# Side-chain substitutions in a minibinder against VapC45

The target was a bacterial VapC45 PIN-like domain-containing protein.

Target sequence: MRILLDECAPRPLKRELADYEVCTVVEMGWSGKKNGELLRLMSQEGFTILLTTDQNLRYQQNLQQAGVAVIVLVATSNKLSDLLPLMPDACSVLDKVSPGEVIEVGGS

Starting binder sequence: SPGEENILVYIDRNGKRHKIEGYDKEMYELKDLIWELEDEIIKIDENSPELEEYEKALDEAEEALISGDKAAMKEAKKTLKEAAKKLKQQ

All structures and binding effects described here were predicted by computation, and none was measured.

## Trial 1: L8V and D32P

The binder substitutions L8V and D32P gave a variant far inferior to the starting design by the score. It could not be placed reliably on the target. Binder L8 had rested against target E7, and D32 had formed a salt bridge with target R11. Proline removed that charge and may also have distorted the first helix. The starting design remained the template.

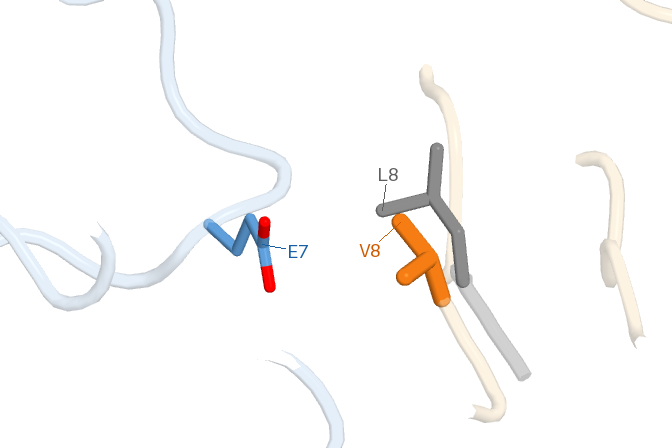
L8V near target E7, with the variant overlaid on the earlier pose, the old side chain in gray, the new one in orange and target residues in blue. Each close-up shows one of several predicted models, with close polar atoms joined by dashes; a bond that most other predictions lack is treated as absent in the text.

## Trial 2: D39Y and I42L

D39Y with I42L was superior by the score and became the template. Binder Y39 gave up the aspartate's salt bridge to target R15 but packed against that residue, as well as P12 and L80. Binder L42 touched only target S81, whereas isoleucine had also reached L80 and L84. An aromatic ring plausibly suited the largely nonpolar surface at position 39, although neither substitution was tested alone.

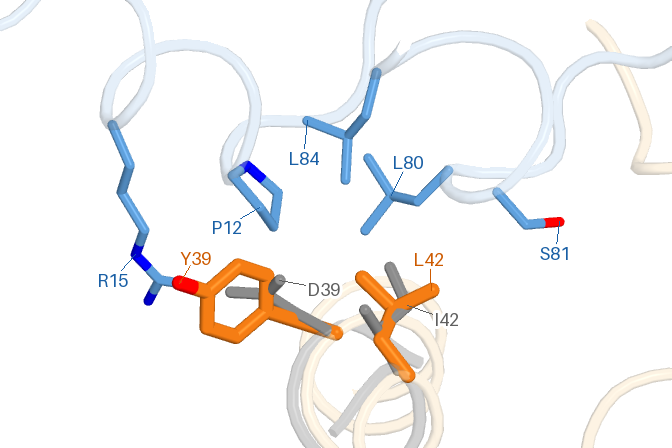
D39Y and I42L beside target P12, R15, L80, S81 and L84.

## Trial 3: E38T and L42T

Introducing E38T and L42T left the design far inferior to the template, with no dependable binding pose. Binder E38 had hydrogen-bonded to the backbone of target L80, and L42 had lain against target S81. Threonine is shorter and less favorable in a helix, so either reach or helix stability may have suffered.

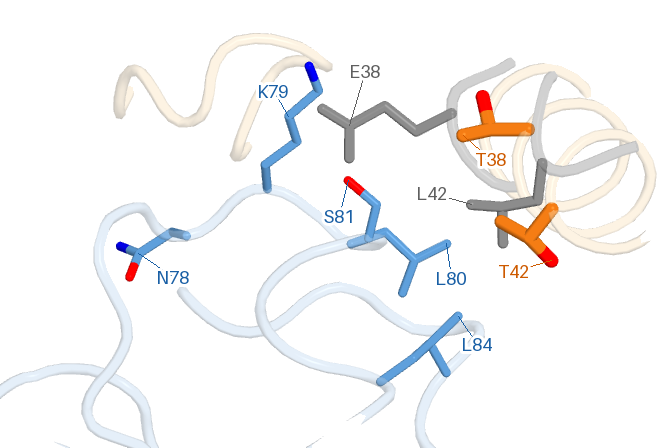
E38T and L42T with target N78, K79, L80, S81 and L84.

## Trial 4: I7V and R13Y

The score rated I7V with R13Y inferior to the template. Binder position 7 only grazed target G32 in either form. Y13 removed a positive charge near target K79, kept the packing there and added a backbone hydrogen bond to target N78. Binder R17 lost contact with target N56, but these mixed changes did not clearly explain the decline.

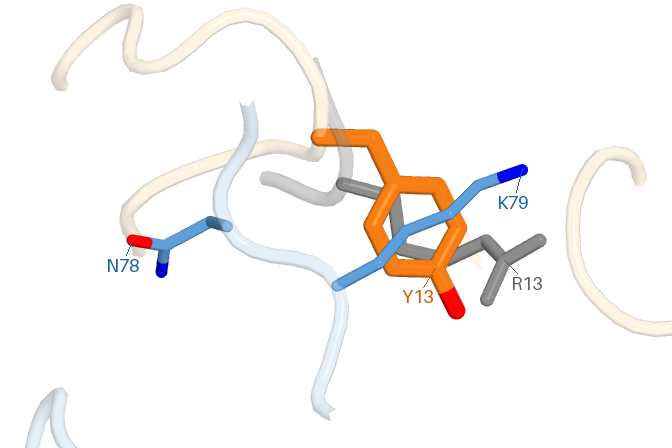
R13Y next to target N78 and K79.

## Trial 5: L8A and I11V

L8A combined with I11V proved far inferior by the score. Binder A8 no longer reached target E7. V11 still touched target C8 and N78 but lost isoleucine's contact with D54 and its hydrogen bond to N78. Binder R17, K31 and W35 also lost contacts, suggesting that the smaller side chains loosened the fit more widely.

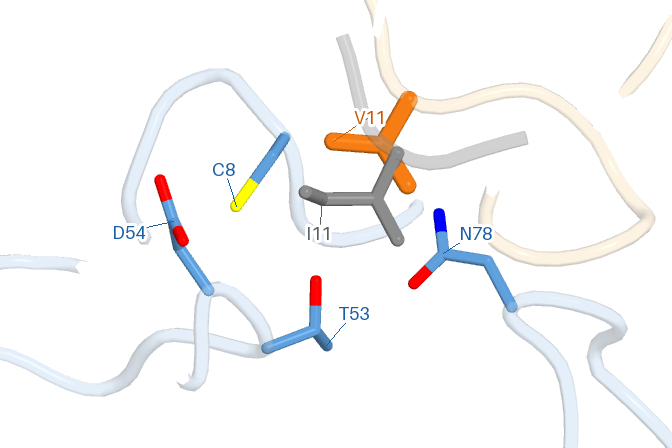
I11V among target C8, T53, D54 and N78.

## Trial 6: W35A and E36M

With W35A and E36M, the design was inferior to the template. The large ring of binder W35 had covered target C8 through P12, whereas alanine reached only P10 and P12. Methionine could not maintain the salt bridge from binder E36 to target R15. Both losses probably contributed.

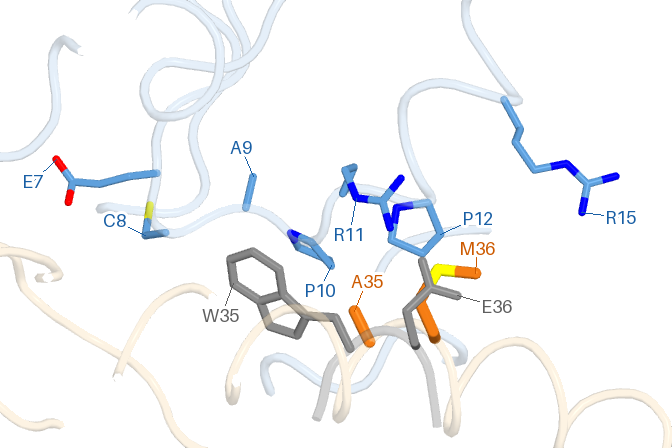
W35A and E36M against target E7 through P12 and R15.

## Trial 7: Y10F and W35A

Y10F paired with W35A was far inferior by the score. Binder position 10 had no persistent target contact as either residue, and A35 touched only target P12. This second decline with W35A, now with binder E36 intact, supported a role for the tryptophan's broad packing. Y10F may have added an effect within the binder.

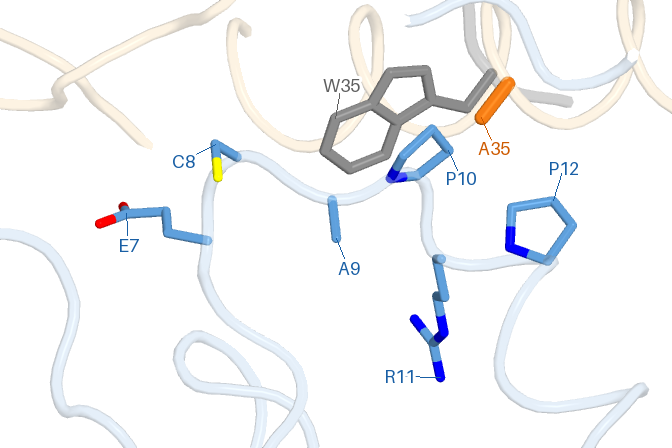
W35A facing target E7 through P12.

## Trial 8: K31D and E55Y

K31D and E55Y together were far inferior to the template and yielded no reliable pose. Binder K31 had donated a hydrogen bond to the backbone of target E7, while binder E55 had merely brushed target K79. Aspartate could not supply that bond and was probably repelled by the nearby glutamate, making K31D the likelier cause.

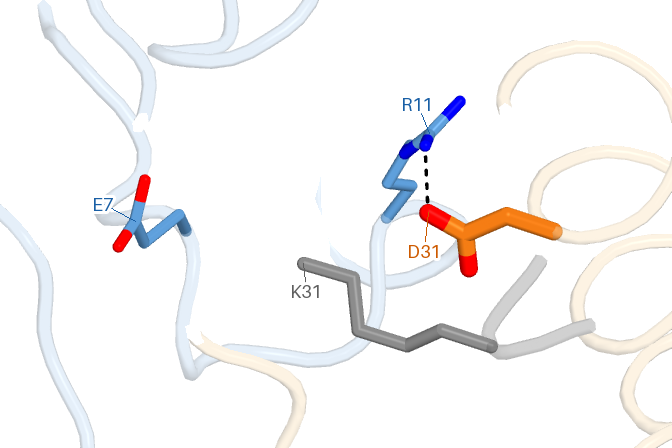
K31D near target E7 and R11.

## Trial 9: R13T and E55D

The variant carrying R13T and E55D came out far inferior by the score. Binder T13 still packed against target K79, and D55 lost only a marginal contact with it. Elsewhere, binder R17 parted from target N56, and K31 lost its hydrogen bond to target E7. As in trial 4, removing the like charge near K79 brought no net benefit.

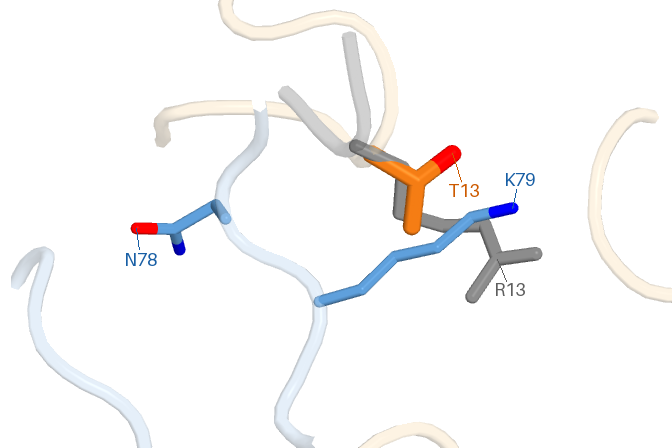
R13T beside target N78 and K79.

## Trial 10: S1G and L8N

S1G with L8N was superior by the score, and both were carried into the new template. Binder G1 lost serine's faint contact with target K33. N8 only skimmed target E7 and G32, while binder Y28 gained packing against E7. A polar residue may have suited this loop beside a charged target residue. Leucine was evidently dispensable, which shifted suspicion in trials 1 and 5 toward D32P and I11V.

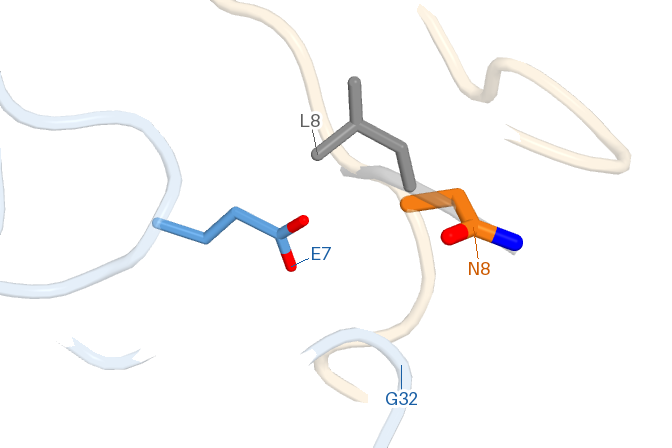
L8N near target E7 and G32.

## Trial 11: R17K and D32A

R17K and D32A produced a design far inferior to the new template. Binder K17 kept the salt bridge to target D54 but lost arginine's packing on D54 and N56. A32 abolished the salt bridge to target R11. New backbone hydrogen bonds from binder R13 to target N78 and K79, which appeared as the bond from binder D12 was lost, did not compensate.

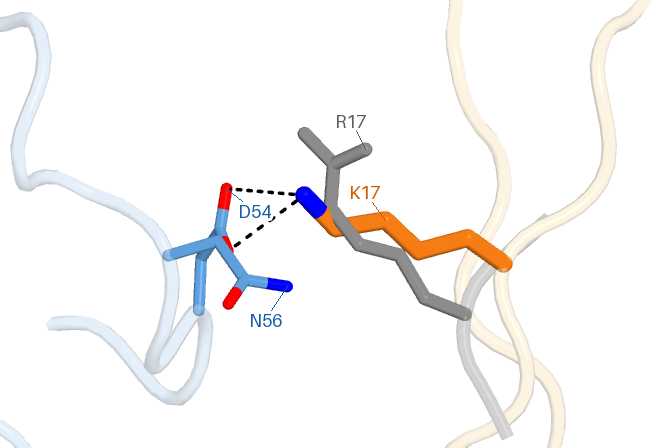
R17K with target D54 and N56.

## Trial 12: E4S and R17K

By the score, E4S with R17K was inferior to the template. The binder shifted, moving the slight contact at position 4 from target N35 to R58. Binder K17 made no lasting target contact, and I11 left target C8 and N78 for S77. Arginine's broad, flat charged group may have held this region better than lysine could.

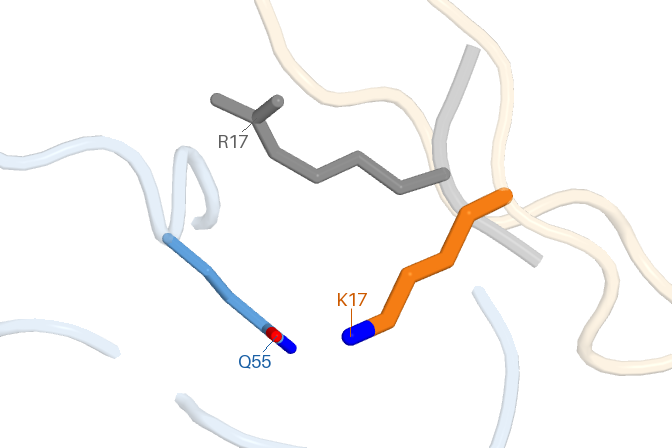
R17K near target Q55, with the earlier binder overlaid on the new pose.

## Trial 13: R13H and Y28K

The pair R13H and Y28K was far inferior by the score, and its placement on the target was uncertain. Binder Y28 had hydrogen-bonded to target E7 and S31 and packed against both and V26. A flexible lysine probably could not reproduce that combination, though replacing binder R13 beside target K79 may also have mattered.

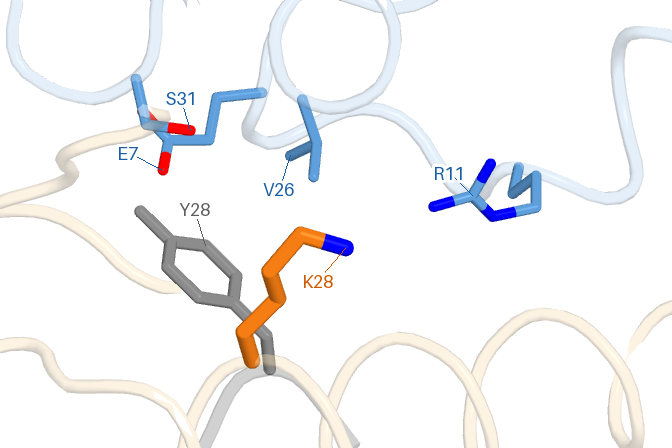
Y28K with target E7, R11, V26 and S31, with the variant overlaid on the earlier pose.

## Trial 14: K31R and E38Q

K31R with E38Q was about level with the template by the score and was not carried forward. Binder R31 formed a salt bridge with target E7 in place of lysine's hydrogen bond to its backbone. Q38 kept both the packing and the hydrogen bond to target L80. Length and hydrogen bonding thus appeared to matter more than charge at binder position 38.

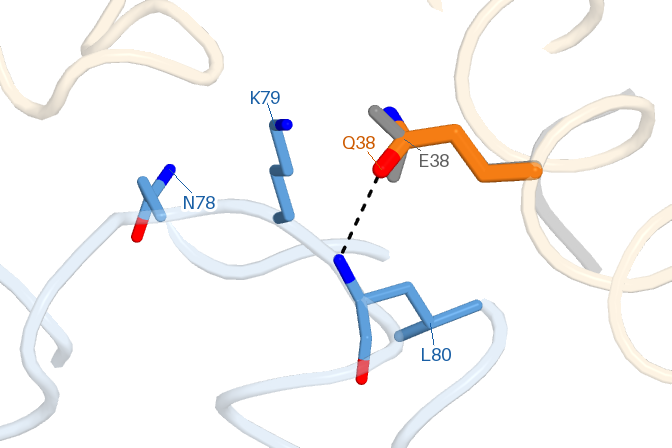
E38Q beside target N78, K79 and L80.

## Trial 15: V9N and E38F

Substituting V9N and E38F made the design far inferior to the template, leaving no credible pose. Binder V9 had only lightly touched target C8 and D54, but asparagine may have destabilized its strand. The side chain of binder F38 could not hydrogen-bond to the backbone of target L80, consistent with a need for a long polar residue there.

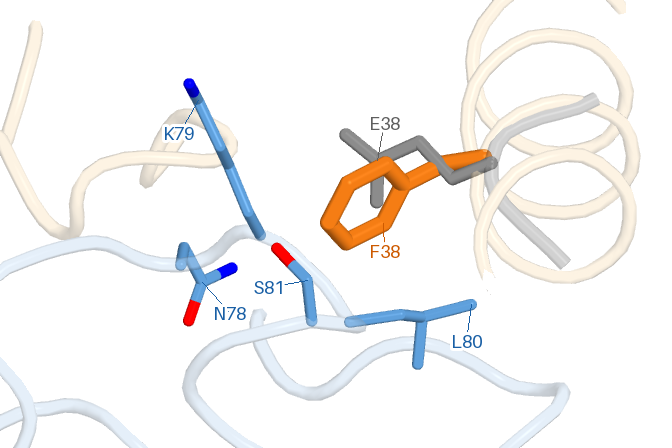
E38F with target N78, K79, L80 and S81, with the variant overlaid on the earlier pose.

## Trial 16: I11V and D32N

I11V and D32N were together far inferior by the score. Binder V11 again kept its packing on target C8 and N78 but lost the hydrogen bond to N78. Neutral N32 made only slight contact with target R11, without the salt bridge. Each position had featured in earlier declines, so their contributions could not be separated.

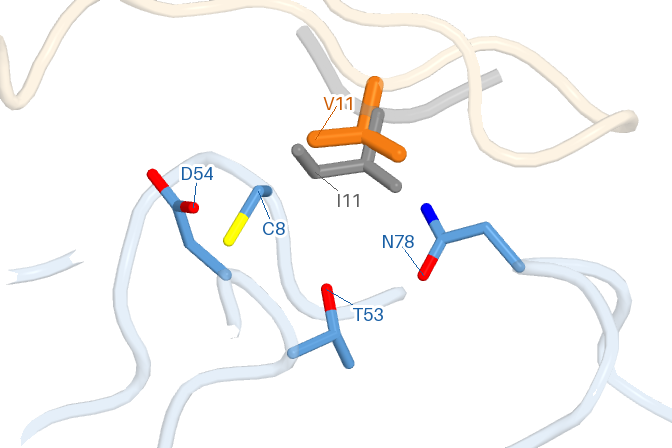
I11V with target C8, T53, D54 and N78.

## Final design and target preferences

The best design came from trial 10 and carried S1G, L8N, D39Y and I42L. It was far superior to the starting design by the score, with a confidently predicted interface.

Final binder sequence: GPGEENINVYIDRNGKRHKIEGYDKEMYELKDLIWELEYEILKIDENSPELEEYEKALDEAEEALISGDKAAMKEAKKTLKEAAKKLKQQ

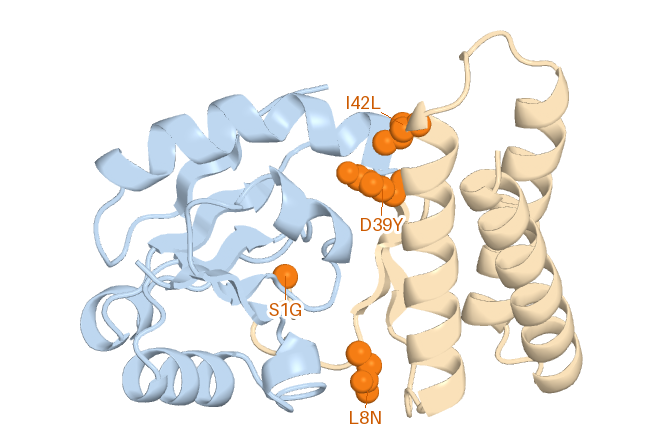
The final complex, with the target in pale blue, the binder in pale orange and side chains that differ from the start as orange spheres.

Because substitutions came in pairs, the preferences at single positions remained inferences. On the binder's first helix, the predictions favored aromatic residues: Y28 against target E7, V26 and S31, W35 over target A9 through P12, and Y39 against target P12, R15 and L80. They also favored lysine or arginine at binder position 31 facing target E7, an acid at 32 facing target R11, and glutamate or glutamine at 38 for the backbone of target L80. Binder E36 paired with target R15, and L42 rested on target S81.

On the binder's strands, the predictions favored I11 against target C8 and N78, alongside the backbone bond from D12 to N78, and R17 against target D54 and N56. Binder R13 was best retained despite the neighboring target K79, while loop position 8 accepted a polar residue. The predictions argued against shrinking binder I11 or W35, neutralizing D32, reversing the charge at 31, replacing Y28 or R17 with lysine, and placing a short or aromatic side chain at 38.